# Mutations in a minibinder against a Lacticaseibacillus bacteriocin immunity protein

Target, a bacteriocin immunity protein from Lacticaseibacillus: MGALEHGGVKMKKNEQALYELIDAAYPEHGNFEWIDAYNQILLKYAKALNDGESIEKVRVPMYIELYQLPYFRPMTLSPAGRALYGKLHQDCHDYDAKQLREKALAYGIIMAAGTWGASFGGN

Starting binder: MTREEIKEILKIINAARPIVAEAKKVTKKYAGKSEEGQEILRELRDAMYHLTDAAYELELKLA

Modelled complex:
Amino acid sequence: MGALEHGGVKMKKNEQALYELIDAAYPEHGNFEWIDAYNQILLKYAKALNDGESIEKVRVPMYIELYQLPYFRPMTLSPAGRALYGKLHQDCHDYDAKQLREKALAYGIIMAAGTWGASFGGN
Amino acid sequence: MTREEIKEILKIINAARPIVAEAKKVTKKYAGKSEEGQEILRELRDAMYHLTDAAYELELKLA
Repeated sequence: MGALEHGGVKMKKNEQALYELIDAAYPEHGNFEWIDAYNQILLKYAKALNDGESIEKVRVPMYIELYQLPYFRPMTLSPAGRALYGKLHQDCHDYDAKQLREKALAYGIIMAAGTWGASFGGN
Repeated sequence: MTREEIKEILKIINAARPIVAEAKKVTKKYAGKSEEGQEILRELRDAMYHLTDAAYELELKLA
């Protein structure tokens, strides 16, 4: 083991950056129908990053869950919430809907069983 | 487009998103286990993506 690896393993740069955006955005406050679902999505993906999931397995499913919220308007979020959604949008918006579905399915392991159903079924 | 035109378009788009979400809910209720129902749900999820993205892009222009 090299001296540079002494002292344990930390989150990689990109995962840490997304985690910090989520941490700054959580919790969002407001009298919105979607607020509880939104905050649960943030917690789920912060936990996934903290558990060692790569950015490649987190960013697309998180983006999808957020834009599927029926009354969700990203521009009504706090500045930190807007920064989080803006980063996800910047990273993911060039994919068409089919590509997003395919990437989410490929990384479906990090989405809890029923998360897709719960997000859509819970309105 | 003018700001007032953008706001009018946003009002319509944001009214449509809950309607699509309700369509998804009803489709899942009646046909969620069938292959036909799953195809319909995929199309409704795609529609939601496009509506949400269009609304977001327009709101950025107002900012």

No experimental measurements were used; all structures and binding effects are computational predictions.

## T52F

With T52F, predicted recognition of the target continued essentially unaltered. Thr52, on the binder's second helix, had touched target Tyr67 and hydrogen-bonded to its backbone. Phenylalanine gave up that bond but reached target Tyr67, Phe72, Pro74 and Tyr85. Binder Arg17 gained contact with target Pro70, while binder Asp53 and Tyr56 lost target His89 and Met75, respectively. These changes may have cancelled out, and the starting design remained the template.

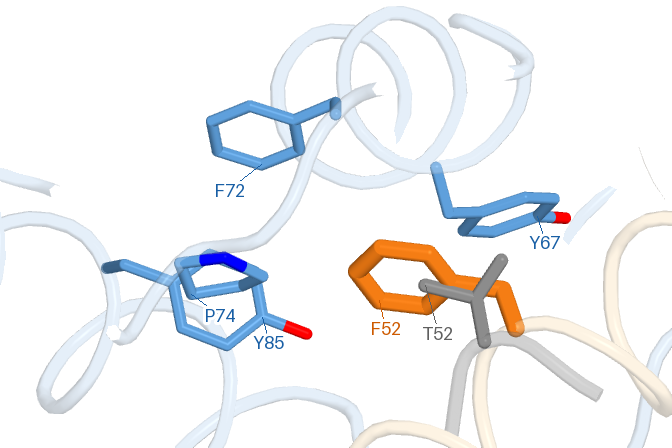
T52F with target Tyr67, Phe72, Pro74 and Tyr85, showing the old side chain in gray, the new one in orange and target residues in blue. Each close-up shows one of several predicted models, with close polar atoms joined by dashes; the text goes by what most predictions agree on, which may be fewer bonds.

## D46E and Y49W

Once the binder acquired D46E and Y49W, the complex was predicted to be less stable. In the template, Asp46 formed a salt bridge with target Arg101, and Tyr49 lay against target Tyr63, Tyr67, Ala97 and Leu100. Both replacements were larger and may have fitted poorly, but the mutant could not be placed reliably. Neither was kept.

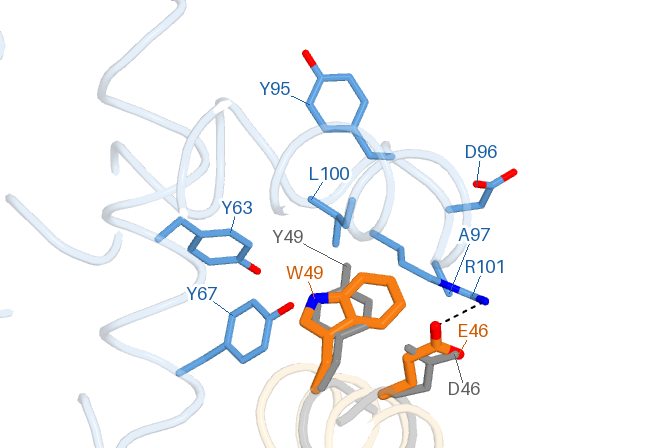
Y49W and D46E with target Tyr63, Tyr67, Ala97, Leu100 and Arg101.

## D46N and A63I

The computed change in binding for D46N with A63I was a decrease. Asparagine removed the charge that paired with target Arg101, while isoleucine enlarged the binder's last residue, which had only grazed target Met75. Loss of the salt bridge was a plausible cause, though the binding geometry was uncertain. The template was retained.

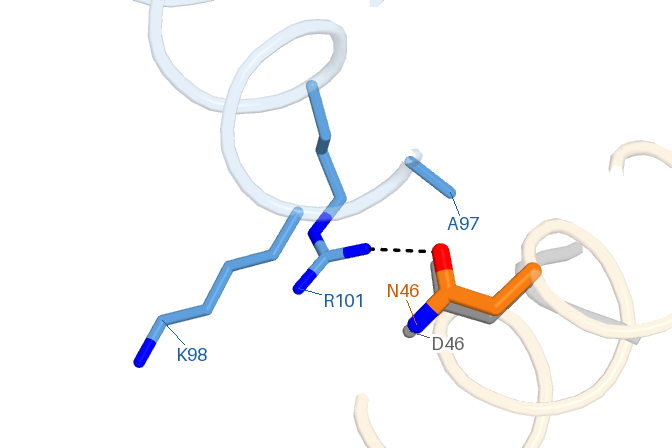
D46N with target Ala97, Lys98 and Arg101.

## R45V

R45V gave what was likely, by prediction, a better binder than the template. Valine kept the backbone hydrogen bond from this second-helix position to target Gln68 and made new contacts with target Arg101 and Trp116. Binder Asp46 also settled against Arg101, although binder Tyr49 lost its bond to the target Tyr95 backbone. A compact, uncharged side chain probably suited the positive Arg101 better than another arginine did. This mutant became the template.

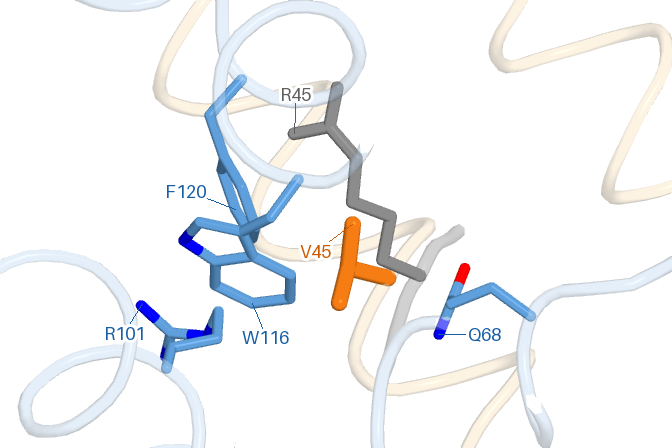
R45V with target Gln68, Arg101, Trp116 and Phe120.

## K24T and T52I

Modelling suggested that K24T with T52I greatly loosened binding. Lys24, on the binder's first helix, had hydrogen-bonded to target Gln68, and Thr52 to the target Tyr67 backbone. Threonine is much shorter than lysine and isoleucine has no hydroxyl, so both bonds may have gone. No dependable arrangement emerged to confirm this, and the pair was discarded.

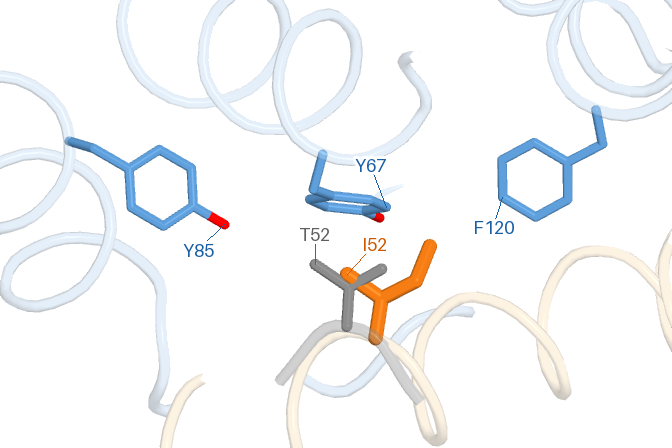
T52I with target Tyr67, Tyr85 and Phe120.

## R17D and E57R

The predicted affinity of the R17D/E57R mutant sank below the template's. Binder Arg17 had hydrogen-bonded to the backbone of target loop residues Leu69 and Phe72, and binder Glu57 to target His89. Both charges were reversed, and aspartate cannot donate to backbone carbonyls as arginine does. The mutant's position was unresolved, and neither mutation was adopted.

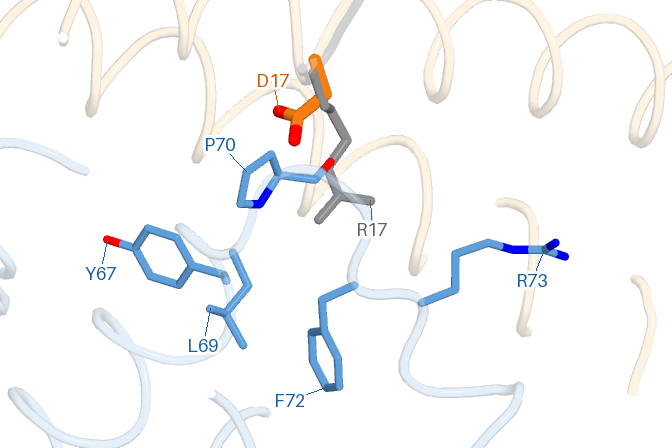
R17D, overlaid on the template's pose, with target Leu69, Pro70, Phe72 and Arg73.

## Y49K and T52F

When Y49K and T52F were made together, predicted recognition improved greatly. Lys49 kept the tyrosine's contacts with target Tyr67, Ala97 and Leu100, but not Tyr63. Phe52 again traded a hydrogen bond for the ring-rich patch of target Tyr67, Phe72, Pro74 and Tyr85. Binder Arg17 and Met48 gained contacts with target Pro70, while binder Asp53 and Glu57 lost their bonds to target His89.

Since T52F alone had been neutral, the gain may have come from Lys49 or from the combination, now in a binder carrying Val45. Both mutations entered the template.

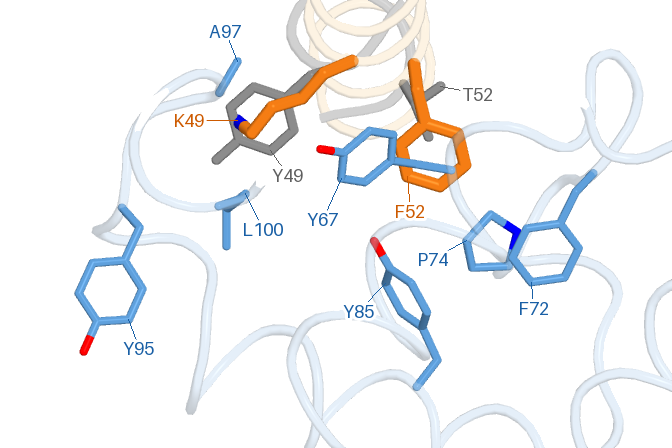
Y49K and T52F with target Tyr67, Phe72, Pro74, Tyr85, Ala97 and Leu100.

## Y56I

With Y56I, the modelled complex was less stable. Tyr56, further along the binder's second helix, had spanned target Pro74, Met75, Tyr85 and His89, whereas isoleucine reached only Pro74. This surface apparently needed the breadth of a ring, so tyrosine stayed.

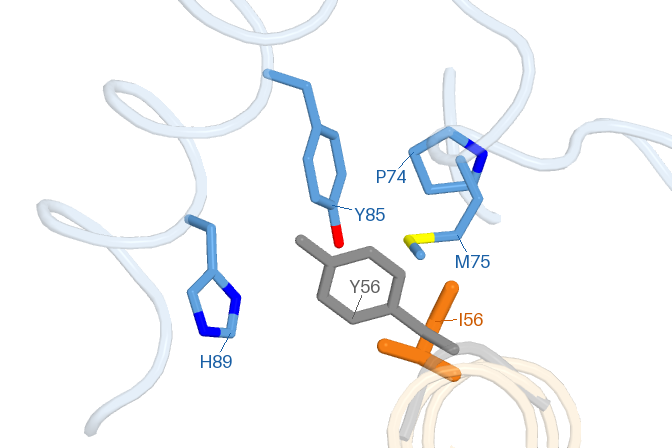
Y56I with target Pro74, Met75, Tyr85 and His89.

## F52I

The predicted effect of F52I on binding was a large decrease. Isoleucine still met target Tyr67, Phe72 and Pro74 but no longer Tyr85. Binder Arg17 and Met48 lost their hold on target Pro70, and a new bond from binder Asp53 to target Tyr63 did not compensate. The phenyl ring, which was retained, probably both filled the patch and helped seat the binder against the neighbouring loop.

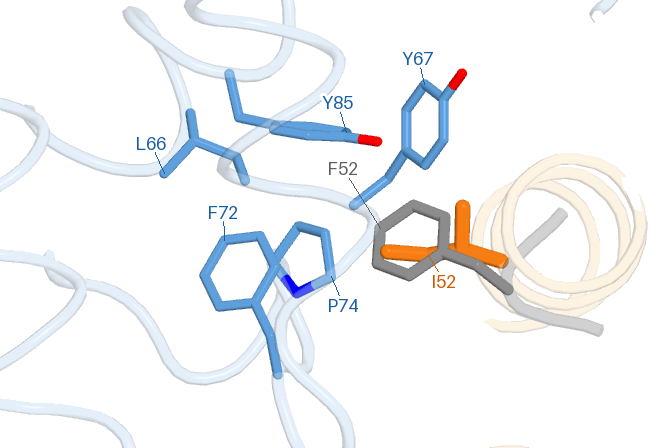
F52I with target Leu66, Tyr67, Phe72, Pro74 and Tyr85.

## R42M and E59K

R42M with E59K was expected to make a far poorer binder than the template. Binder Arg42 had rested against target Arg101 and Trp116, despite sharing a charge with the former. Binder Glu59 had formed a salt bridge with target Arg73, which lysine would be expected to repel. With no trustworthy model of the complex, the cause stayed open, and both mutations were dropped.

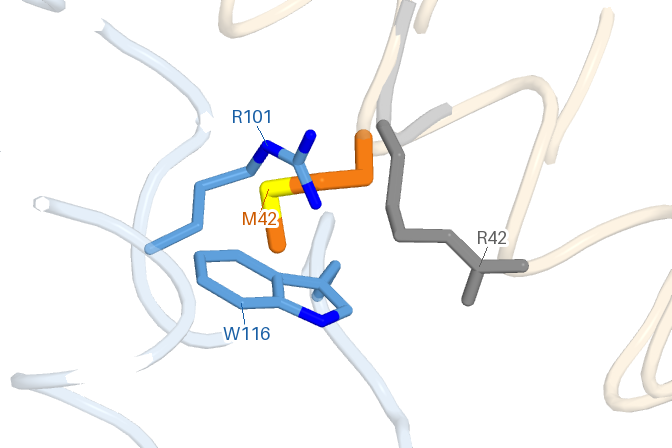
R42M, overlaid on the template's pose, with target Arg101 and Trp116.

## Q38A and V45A

The modelled complex indicated that Q38A with V45A loosened binding. Binder Gln38 had hydrogen-bonded to the target Trp116 backbone, whereas alanine only brushed target Gly117. Ala45 kept the backbone bond to target Gln68 but lost valine's close contacts with Gln68 and Arg101. Either truncation could have been responsible, and the template was unchanged.

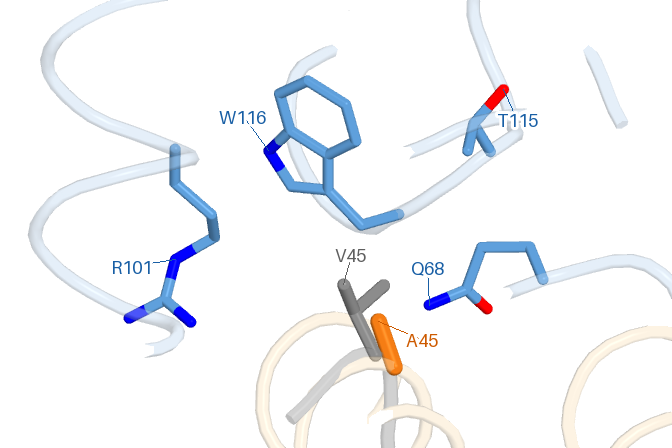
V45A with target Gln68, Arg101, Thr115 and Trp116.

## N14F and I19K

The N14F/I19K mutant's computed affinity rose above the template's. Neither first-helix position had been making a persistent contact with the target. Phe14 now lay against target Arg73, where an aromatic ring can interact favorably with the guanidinium group, while Lys19 made no lasting contact. Phe14 was thus the likelier contributor, though it was not tested alone. Both were carried forward.

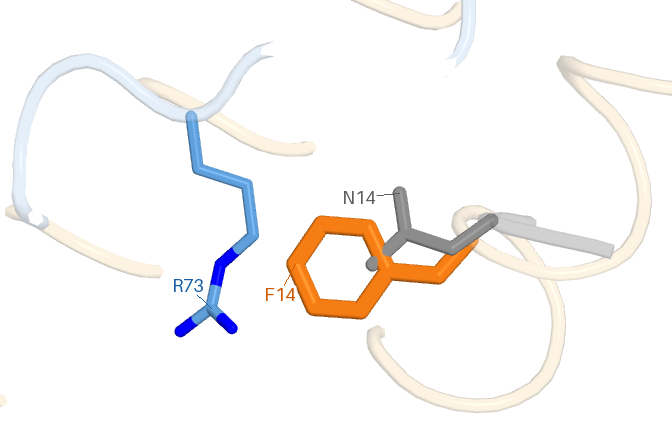
N14F with target Arg73.

## P18G and L41M

With P18G and L41M, predicted recognition deteriorated sharply. Binder Pro18 had sat against target Tyr71, but glycine only skimmed Pro70 and Tyr71, even as binder Phe14 gained contact with Tyr71. Position 41 exchanged a marginal contact with target Trp116 for one with Phe120. Losing the proline ring seemed the more probable cause, and neither mutation was kept.

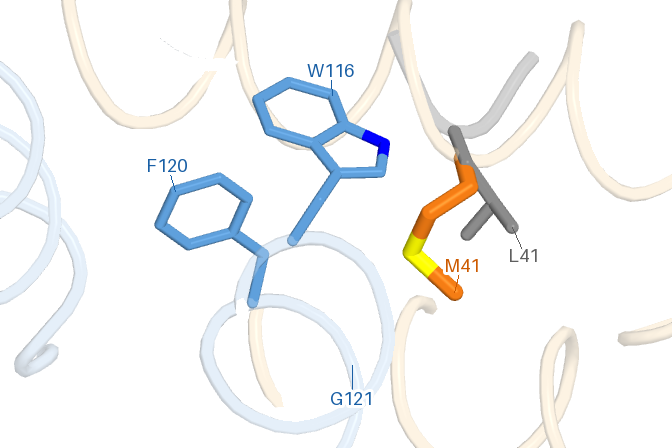
L41M with target Trp116, Phe120 and Gly121.

## P18D

After the binder acquired P18D, the complex was predicted to be much less stable. Aspartate still touched target Tyr71, but binder Arg17 shifted toward that residue and lost its bonds to the target Leu69 and Pro70 backbones. New bonds from binder Lys49 to the target His93 backbone and from binder Asp53 to target Tyr63 did not offset this. Proline was retained; its rigid, nonpolar ring may have held Arg17 in register with the loop.

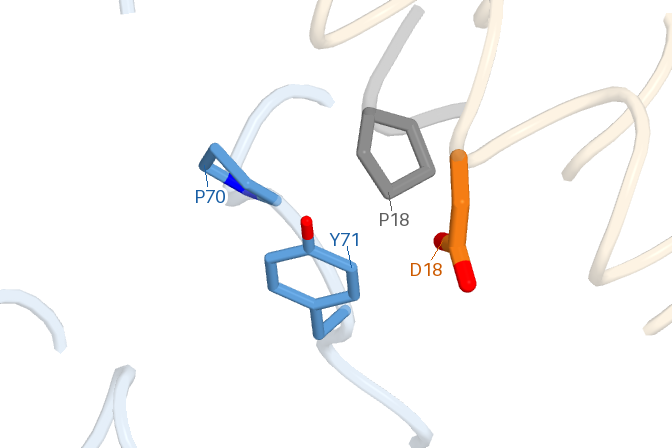
P18D with target Pro70 and Tyr71.

## K24L and R42E

The computed change in binding for K24L with R42E was a large decrease. Leu24 lost lysine's hydrogen bond to target Gln68. Glu42, although complementary in charge to target Arg101, scarcely reached it and no longer lay against Trp116. Binder Val45 also lost its backbone bond to Gln68 and its contact with Arg101. New contacts with target Tyr63, Tyr67 and His89 suggested an unhelpful shift of the second helix, and the template stood.

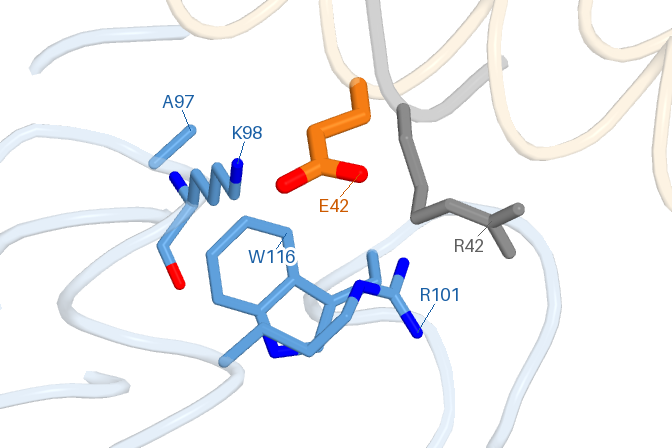
R42E with target Ala97, Lys98, Arg101 and Trp116.

## R17L and A21Y

R17L with A21Y yielded a far poorer predicted binder than the template. Leucine could not reproduce the bonds from binder Arg17 to the target Leu69, Pro70 and Phe72 backbones. Tyrosine may also have crowded target Pro70, against which binder Ala21 had fitted. The mutant could not be positioned with confidence and was set aside.

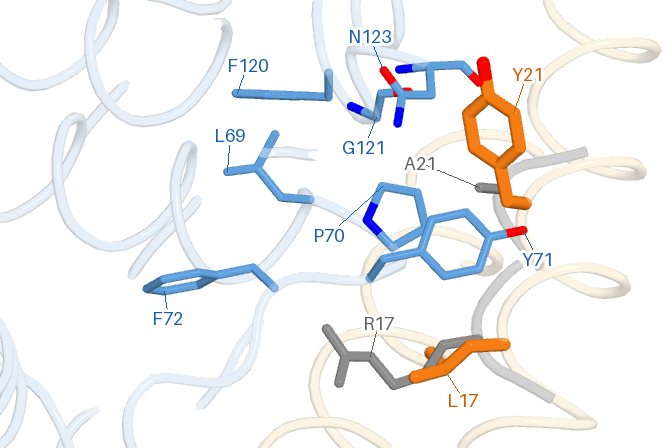
R17L and A21Y, overlaid on the template's pose, with target Leu69, Pro70, Tyr71 and Phe72.

## R17L

Modelling suggested that R17L alone greatly loosened binding. Again no reliable placement was found, so the tyrosine at binder position 21 was not needed for such a loss. Together with the aspartate mutant, this pointed to a need for a long hydrogen-bond donor facing the target loop. Arg17 stayed.

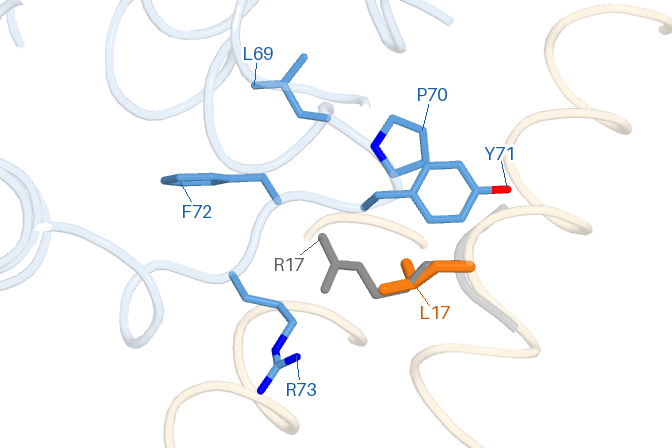
R17L, overlaid on the template's pose, with target Leu69, Pro70, Tyr71, Phe72 and Arg73.

## K49Q

The K49Q mutant's predicted affinity fell far below the template's. Glutamine still touched target Tyr67 and Ala97 but missed Leu100, and binder Val45 lost contact with target Arg101. Lysine's longer chain or its charge may have mattered, although the contacts did not fully explain so large a loss. Lysine was kept.

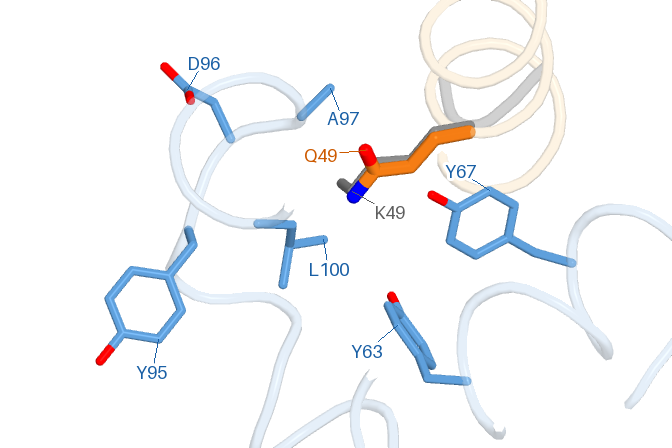
K49Q with target Tyr63, Tyr67, Ala97 and Leu100.

## V45I

With V45I, predicted recognition continued much as before. Like valine, isoleucine made the backbone bond to target Gln68 and lay against target Gln68, Arg101 and Trp116. The extra carbon appeared to be tolerated without benefit, so valine remained.

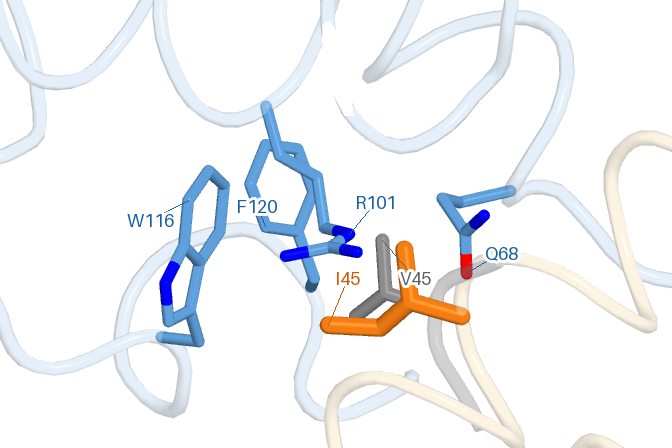
V45I with target Gln68, Arg101, Trp116 and Phe120.

## Final design and target preferences

The best design carried N14F, I19K, R45V, Y49K and T52F. It was predicted to bind far better than the starting design, and its interface was modelled with confidence.

Final binder: MTREEIKEILKIIFAARPKVAEAKKVTKKYAGKSEEGQEILRELVDAMKHLFDAAYELELKLA

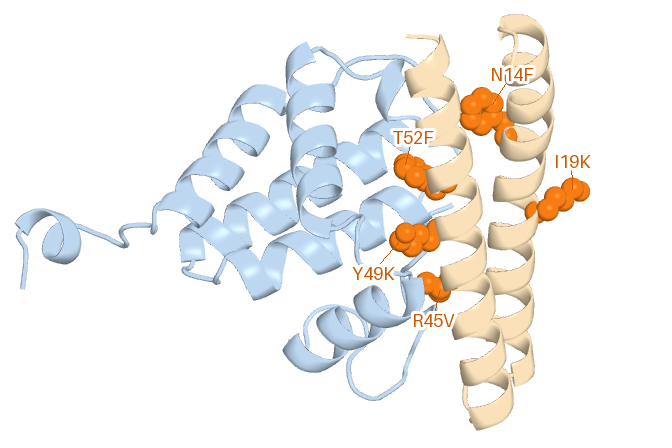
The final complex, with the target in pale blue, the binder in pale orange and side chains that differ from the start as orange spheres.

On the binder's first helix, the predictions favored Arg17 bonding to the backbone of the target's Leu69–Phe72 loop, with Pro18 against target Tyr71. On the second helix, they favored aromatic rings at 52 and 56 over the target surface around Pro74 and Tyr85, lysine at 49 reaching target Leu100, and valine or isoleucine at 45 beside target Arg101 and Trp116.

Evidence from paired mutations was less certain. It supported phenylalanine at binder position 14, alanine at 21 and arginine at 42. It also supported keeping the hydrogen bonds of binder Lys24 and Gln38, and the salt bridges from binder Asp46 and Glu59 to target Arg101 and Arg73.

The predictions disfavored replacing Arg17 with leucine or Pro18 with aspartate, exchanging either second-helix ring for isoleucine, and placing arginine at 45 or glutamine at 49. Hydrogen bonds gained toward target Tyr63 or His89 did not make up for lost contacts around the loop.